User: The target is a cytochrome c from an unclassified Devosia. Where does this antibody Fv sit on it?

Target sequence: MTDGEQIYKYHCWNCHGEGPGKPGTTALAALHGDSLPAVLEERTDLDPEYIRYLVRNGVSIMPHFRQTHISDTQLEALVDYLTRNNLQ

Starting Fv: VH: QVQLQESGPGLVKPSETLSLTCTVSGGSISIEPVYWGWIRQPPGKGLEWIGSIFDDGTANYNPSLKSRVTISVDTSKNQFSLKMNSMTAADTAVYYCARGDRPPNLDPFSLNRRLFAYWGQGTLVTVSS VL: QSALTQPPSVSGAPGQRVAISCTGSSAEIGADTYVHWYQQLPRTAPKLLIYGNSNRPSGVPDRFSGSQSGTSASLVITGLQPEDEADYFCQSIDLRLSAAVFGTGTKVTVL

Folding the sequences together gives this model.
């Protein structure tokens, strides 16, 4: 398991993981319907700059994460993990 | 309304460095990631993306130009800049600065949503002895 | 460096329909992609015309429409007007390189 995957599972998966009871996944499913996967790990087209923005600034009910919770190095590992399937 | 204006020398000698500045004024400010781009157009030819920079200083460059291009941002002056080394006659073009925006109805997570909504007037740069 | 392929020119009489194709690799245009279009009137900067395959910004007439299918996108102008004489460029992102890619450009001539 990569550092990025560990960071994602620790900070993000409870809201963006698969299955019921995941408020981030539920919100994205409502936004996209069936046109794009609601589970972030299944996407192949994620924008690394938007991920950095959301992690630092939050949106709506999604909290922001300061460097004391997700360091800049950890953020880059998280971005690398989430964008690993781009091109496929 | 957002406005962009390029400034810099119109004439550059071969092998020298081009430096251009884009000054941004007015308009609505998007709260999502904003990025700034440089695009050029040789006379009578098409558009070529040079590179883009985000407010956090992260830059992406056209791979064919990357070795000689630097883009930087100065948020205190609402300016971003282009530095291009080792200019040749082939680099003669109109240089545009541009800003992306948050387009309605697009998935903000999607990498390919990146577009250029606002353009400067362009400045002709001639590379000549 | 790559460019999206467009026909060099298309033409039509006033009131007619013209279509401009834009073709790329699957990394540039495909199922999960957005293609954007710009209009460049003579001696002016490009202006965003269509974004996200088919959306019109405020102020763009509804005679301009866009679509995307497979590795190709299309801009259609119906009711062609003399002021539509311009160069038209498509643009996408090469997902392999995280790079903006413009099309080769199409000159529209009104006969």
């Amino acid at each position: 398991m990569t550092d990025g995957e560990q960071i994602y599972k620790y900070h993000c998966w409870n809201c963006h993981g698969e299955g019921p009871g995941k408020p981030g996944t539920t919100a994205l499913a409502a936004l996209h319907g069936d046109s794009l996967p609601a589970v972030l790990e299944e996407r192949t087209d994620l924008d690394p700059e938007y991920i950095r923005y959301l992690v630092r600034n939050g949106v709506s009910i999604m909290p922001h994460f300061r460097q004391t919770h997700i360091s800049d190095t950890q953020l880059e590992a998280l971005v690398d993990y989430l964008t690993r399937n781009n091109l496929q | 309304q957002v406005q962009l204006q390029e400034s810099g020398p119109g004439l550059v000698k071969p092998s020298e460095t081009l430096s251009l500045t884009c000054t941004v004024s007015g308009g609505s400010i998007s709260i999502e990631p904003v990025y700034w781009g440089w695009i050029r157009q040789p006379p009578g030819k098409g558009l070529e993306w040079i590179g883009s920079i985000f407010d956090d200083g992260t830059a992406n460059y056209n791979p064919s130009l990357k070795s000689r291009v630097t883009i930087s941002v100065d948020t205190s002056k609402n300016q971003f800049s282009l530095k291009m080394n080792s200019m040749t006659a082939a680099d003669t073009a109109v240089y545009y600065c541009a800003r992306g925006d948050r387009p309605p109805n697009l998935d903000p997570f999607s990498l390919n949503r990146r577009l250029f909504a606002y353009w400067g007037q362009g400045t002709l740069v001639t590379v000549s002895s | 460096q790559s460019a999206l392929t467009q026909p060099p020119s298309v033409s039509g009489a006033p009131g007619q329909r013209v279509a401009i194709s834009c073709t790329g690799s699957s990394a540039e245009i495909g199922a999960d992609t957005y293609v954007h279009w710009y209009q460049q009137l003579p001696r002016t900067a490009p202006k965003l015309l269509i974004y996200g395959n088919s959306n019109r910004p405020s102020g763009v007439p509804d005679r301009f429409s866009g679509s995307q299918s497979g590795t190709s996108a299309s801009l259609v102008i119906t009711g062609l007007q003399p002021e539509d004489e311009a160069d038209y460029f498509c643009q996408s992102i090469d997902l392999r390189l995280s790079a903006a890619v413009f099309g080769t450009g199409t000159k529209v001539t009104v006969l």

Expert: It covers an acidic stretch, D45, D47 and E49, and a neighboring patch of leucines and tyrosines. Target residues have no prefix; H: and L: mark the antibody's heavy and light chains, each numbered sequentially. All structures and binding effects here are computed, not measured.

User: Take E to M at H:32, F to E at H:54, F to I at H:109 and R to F at H:113. Stronger binder, weaker binder or no change?

Expert: Much weaker, by prediction. Originally H:F109 nestles among L28, L40, L46, Y50 and L54, while H:F54 touches E49. Lost aromatic packing and charge repulsion are plausible causes, but the mutant has no reliable pose to inspect.

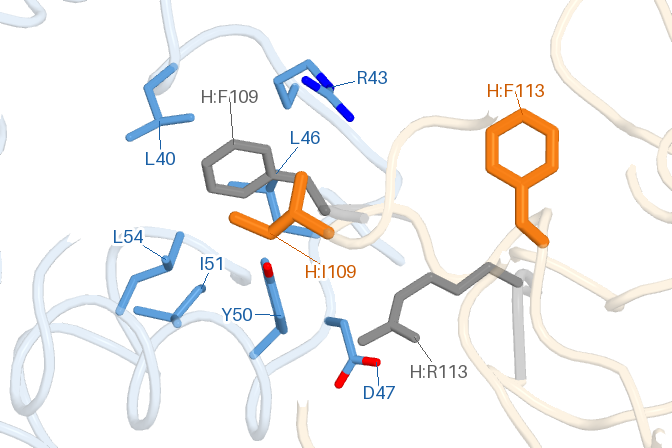
F to I at H:109 and R to F at H:113 near L40, Y50 and L54, with old side chains gray, new ones orange and target residues blue. Each close-up shows one of several predicted models, with close polar atoms joined by dashes; the text goes by what most predictions agree on, which may be fewer bonds.

User: True or false: P to L at H:33, D to E at H:56, D to F at H:107 and L to P at H:111 strengthen binding.

Expert: False; predicted binding gets far weaker, with no dependable placement. Phenylalanine cannot keep H:D107's salt bridge to R43, and proline may disrupt H:L111's backbone hydrogen bond to D45.

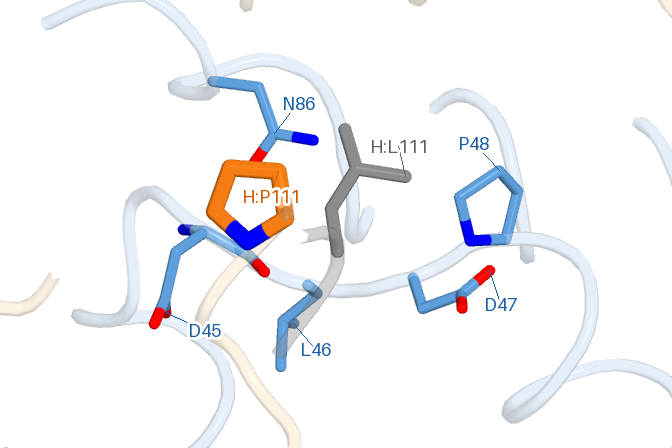
L to P at H:111, overlaid on the earlier pose beside D45 and D47.

User: Do F to H at H:54, F to S at H:109, S to R at H:110 and R to A at H:114 gain affinity?

Expert: No, modelled affinity drops sharply, and the pose is uncertain. The swaps remove side chains that filled the leucine pocket, hydrogen-bonded to D45 and paired with D47's charge; any could matter.

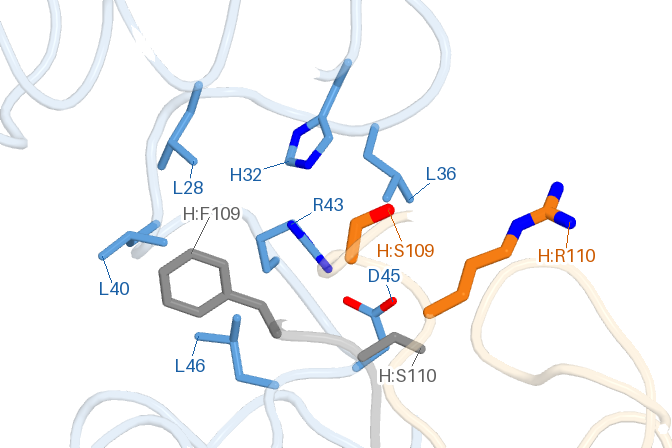
F to S at H:109 and S to R at H:110, overlaid on the earlier pose near L28, L40 and D45.

User: Sort D to S at H:56 with L to M at H:111: stronger, weaker or unchanged?

Expert: Much stronger in the prediction, so this mutant becomes the baseline, the design that new swaps build on. H:D56 sat near the like-charged E49; serine hydrogen-bonds to it, probably relieving repulsion. H:M111 keeps the backbone bond to D45 and adds contact with L46, while H:Y35 gains a hydrogen bond to D47. Neither swap is tested alone.

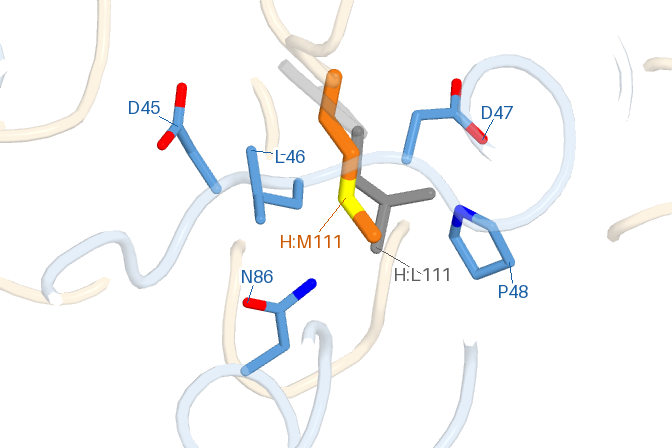
L to M at H:111 beside D45, L46 and D47.

User: True or false: binding improves with V to Y at H:34, F to V at H:109, A to S at L:31 and R to Y at L:96.

Expert: False; computed binding weakens. Valine at H:109 keeps the backbone bond to D47 but no longer reaches H16, L28, L40 or M62, suggesting an underfilled pocket. L:Y96 picks up L87 and Q88, apparently without compensating.

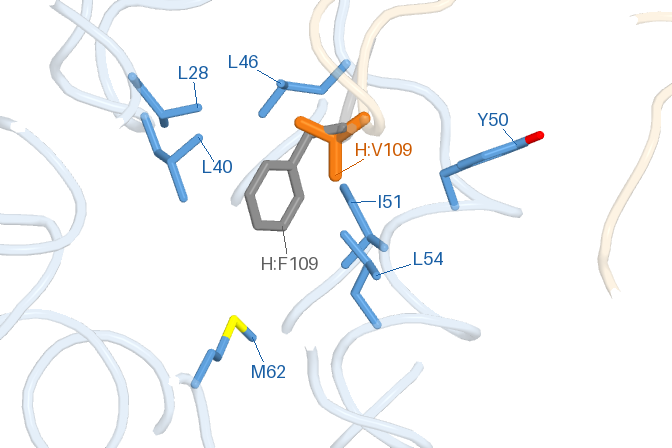
F to V at H:109 among L28, L40, L54 and M62.

User: Is M to I at H:111 with R to D at H:113 a gain-of-affinity pair?

Expert: No, predicted affinity falls greatly. H:111 keeps its bond to D45 but leaves L46, and L:Y34 loses its hydrogen bond to S35. H:113 still touches Y50, though a negative charge may suit this acidic site poorly.

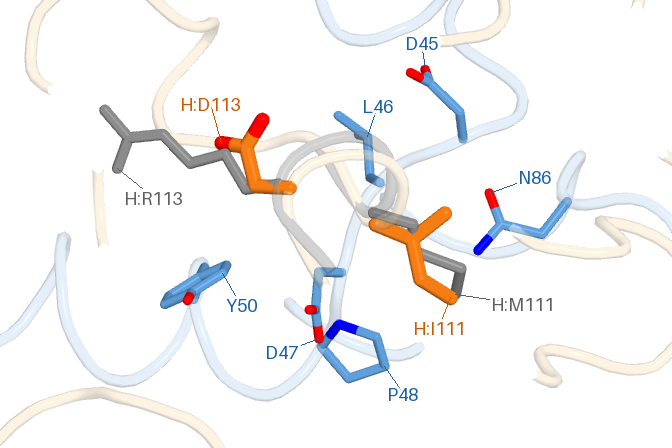
M to I at H:111 and R to D at H:113 near D45, D47 and Y50.

User: Stronger, weaker or unchanged with R to H at H:102, D to G at H:107, N to D at H:112 and Y to P at L:34?

Expert: Far weaker, as modelled, and no convincing complex emerges. In the baseline, H:D107 holds the target's H32 and R43, and L:Y34 holds S35 and L36. Glycine and proline lack the polar groups involved.

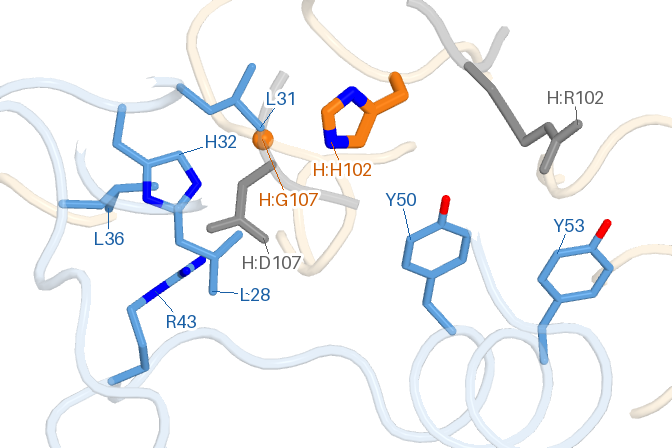
D to G at H:107 and R to H at H:102, with target H32, R43 and Y50.

User: True or false: R to Y at H:102, P to R at H:103, M to L at H:111 and D to N at L:32 strengthen binding.

Expert: True, predicted binding improves, and this mutant is now the baseline. The contacts leave the reason unclear: H:Y102 and H:R103 have no lasting target partner, and L:N32 keeps an existing hydrogen bond to T44. Removing a negative charge may help. Leucine's return at H:111 suggests methionine is dispensable.

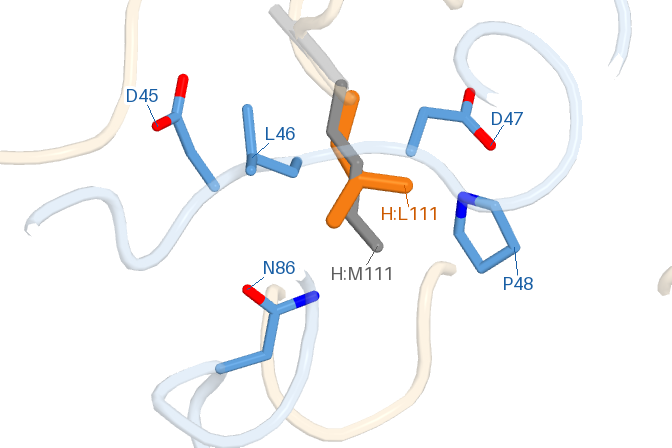
M to L at H:111 beside D45, L46 and D47.

User: Does affinity rise with F to Y at H:109 and L to I at H:111?

Expert: No, it is expected to fall steeply. Tyrosine stays in the pocket but loses M62, and its hydroxyl may be costly to bury. Isoleucine keeps leucine's contacts, yet both mutants carrying it lose L:Y34's bond to S35, so either swap could be responsible.

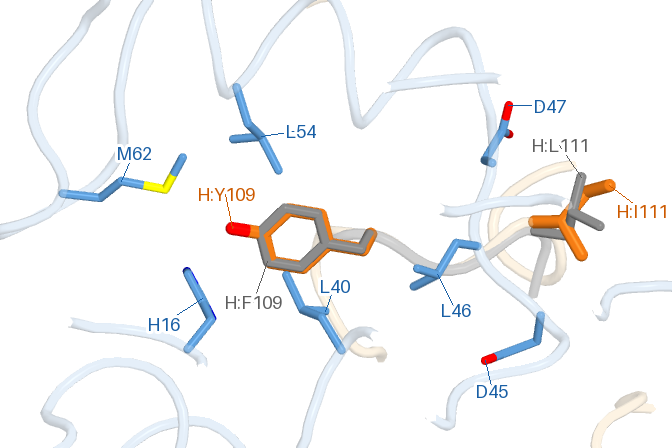
F to Y at H:109 and L to I at H:111 near target H16, L40 and D45.

User: Which bin fits S to A at H:56 with S to T at H:110: stronger, weaker or no change?

Expert: Weaker, by computation. Alanine cannot hydrogen-bond to E49, and H:T58's bond to that residue also disappears. H:T110 preserves the bond to D45, so the losses at E49 seem the likelier cause.

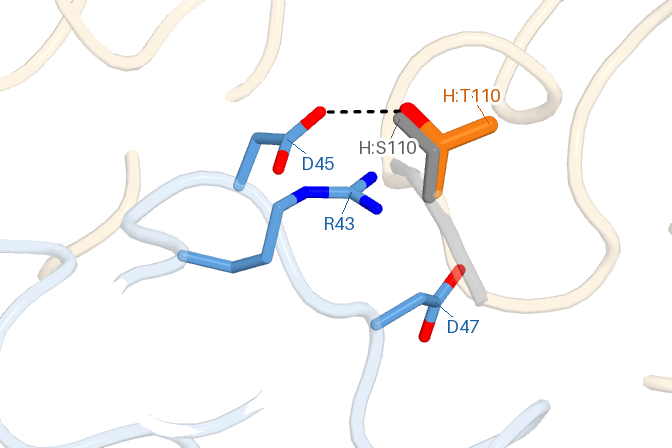
S to T at H:110 near R43, D45 and D47.

User: True or false: P to F at H:108, F to W at H:109, N to S at L:32 and Y to N at L:34 tighten binding.

Expert: False; modelled binding gets weaker. The bulkier heavy-chain pair gains Y53, L46 and I51 but gives up H16 and L28. L:S32 still bonds to T44, whereas L:N34 loses S35 and L36, perhaps being too short.

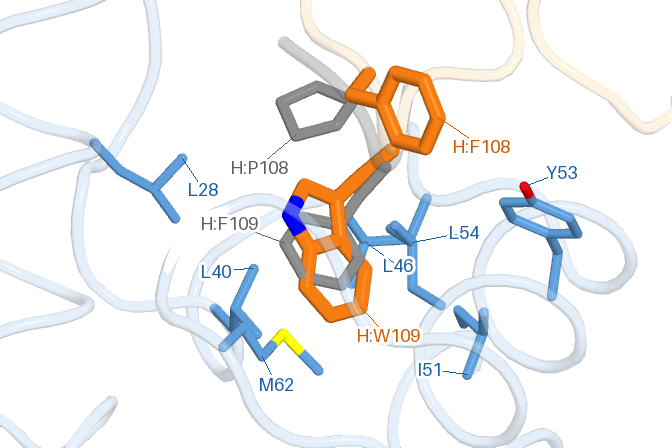
F to W at H:109 and P to F at H:108 among L28, I51, Y53 and L54.

User: Are Y to K at H:35, N to Q at H:112, R to G at H:114 and R to M at L:96 a gain in affinity?

Expert: No, they greatly reduce predicted affinity. H:K35 forms a salt bridge to D47, but H:R114's is gone, as are the hydrogen bonds from H:S56 and H:T58 to E49. Glycine may also loosen the CDR-H3 loop.

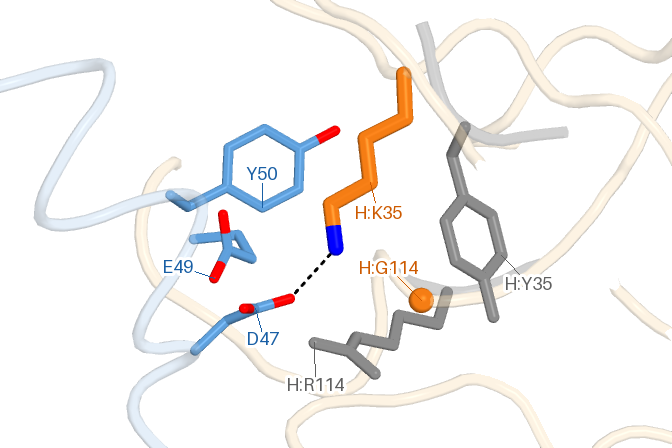
Y to K at H:35 and R to G at H:114 near D47, E49 and Y50.

User: Sort E to P at H:32, P to I at H:33, L to N at H:111 and R to H at H:114: stronger, weaker or unchanged?

Expert: Much weaker, the prediction says. The first two positions keep their tyrosine contacts. However, H:N111 loses the backbone bond to D45, H:S110 loses its bond there too, and H:H114 no longer pairs with D47. The loop seems to lose its grip on the acidic stretch.

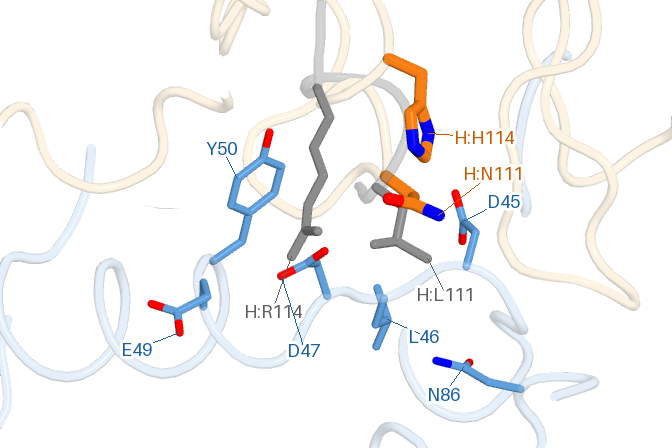
L to N at H:111 and R to H at H:114 beside D45, D47 and Y50.

User: True or false: E to G at H:32 with T to I at H:58 strengthens binding.

Expert: False; expected binding weakens. Glycine only grazes Y53, which glutamate rested against. Isoleucine lacks threonine's hydroxyl for E49, and H:S56's bond to E49 goes too, again suggesting that this acid favors polar partners.

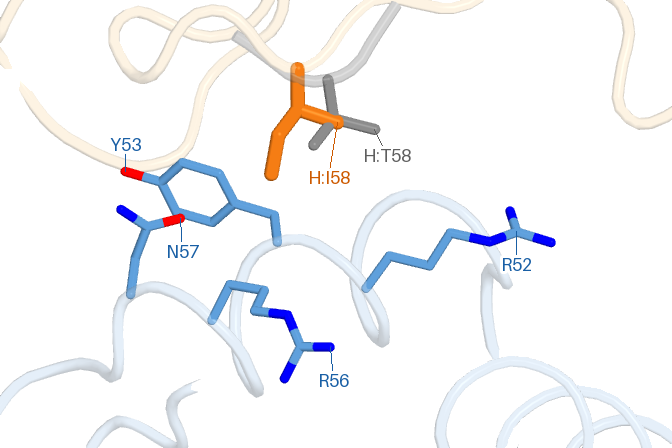
T to I at H:58 near R52, Y53 and N57, with the old binder overlaid on the new pose.

User: Is D to Q at H:107 with A to L at L:31 a gain-of-affinity pair?

Expert: No, computed affinity is far lower. Aspartate engaged the target's H32 and R43; neutral glutamine lies against L36 instead, and the antibody shifts. L:31 goes from faint contact to nothing steady. The lost salt bridge is a likely contributor.

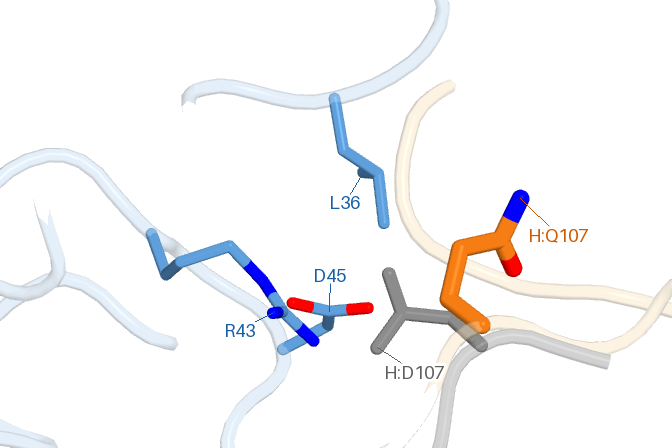
D to Q at H:107 near L36, R43 and D45, with the old binder overlaid on the new pose.

User: Which design is best overall?

Expert: The one carrying D to S at H:56, R to Y at H:102, P to R at H:103 and D to N at L:32. It is predicted to bind far better than the start, with moderate confidence in its interface.

Final Fv: VH: QVQLQESGPGLVKPSETLSLTCTVSGGSISIEPVYWGWIRQPPGKGLEWIGSIFDSGTANYNPSLKSRVTISVDTSKNQFSLKMNSMTAADTAVYYCARGDYRPNLDPFSLNRRLFAYWGQGTLVTVSS VL: QSALTQPPSVSGAPGQRVAISCTGSSAEIGANTYVHWYQQLPRTAPKLLIYGNSNRPSGVPDRFSGSQSGTSASLVITGLQPEDEADYFCQSIDLRLSAAVFGTGTKVTVL

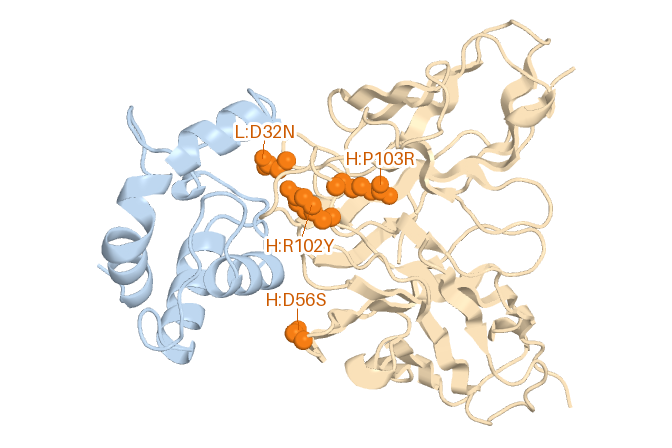
The final complex, with the target pale blue, the binder pale orange and side chains differing from the start as orange spheres.

User: What does this target want from a binder?

Expert: The swaps come in groups, so individual preferences are inferences. The predictions favor a CDR-H3 with phenylalanine at H:109 in the hydrophobic pocket, aspartate at H:107 facing R43, arginine at H:114 facing D47, and leucine or methionine at H:111, its backbone bonded to D45. They also favor small hydroxyl side chains at H:56 and H:58 for E49 and at H:110 for D45, plus tyrosine at L:34 against S35 and L36. They argue against placing acids beside E49, resizing H:F109 or making it polar, putting proline, isoleucine or asparagine at H:111, and giving up either salt bridge.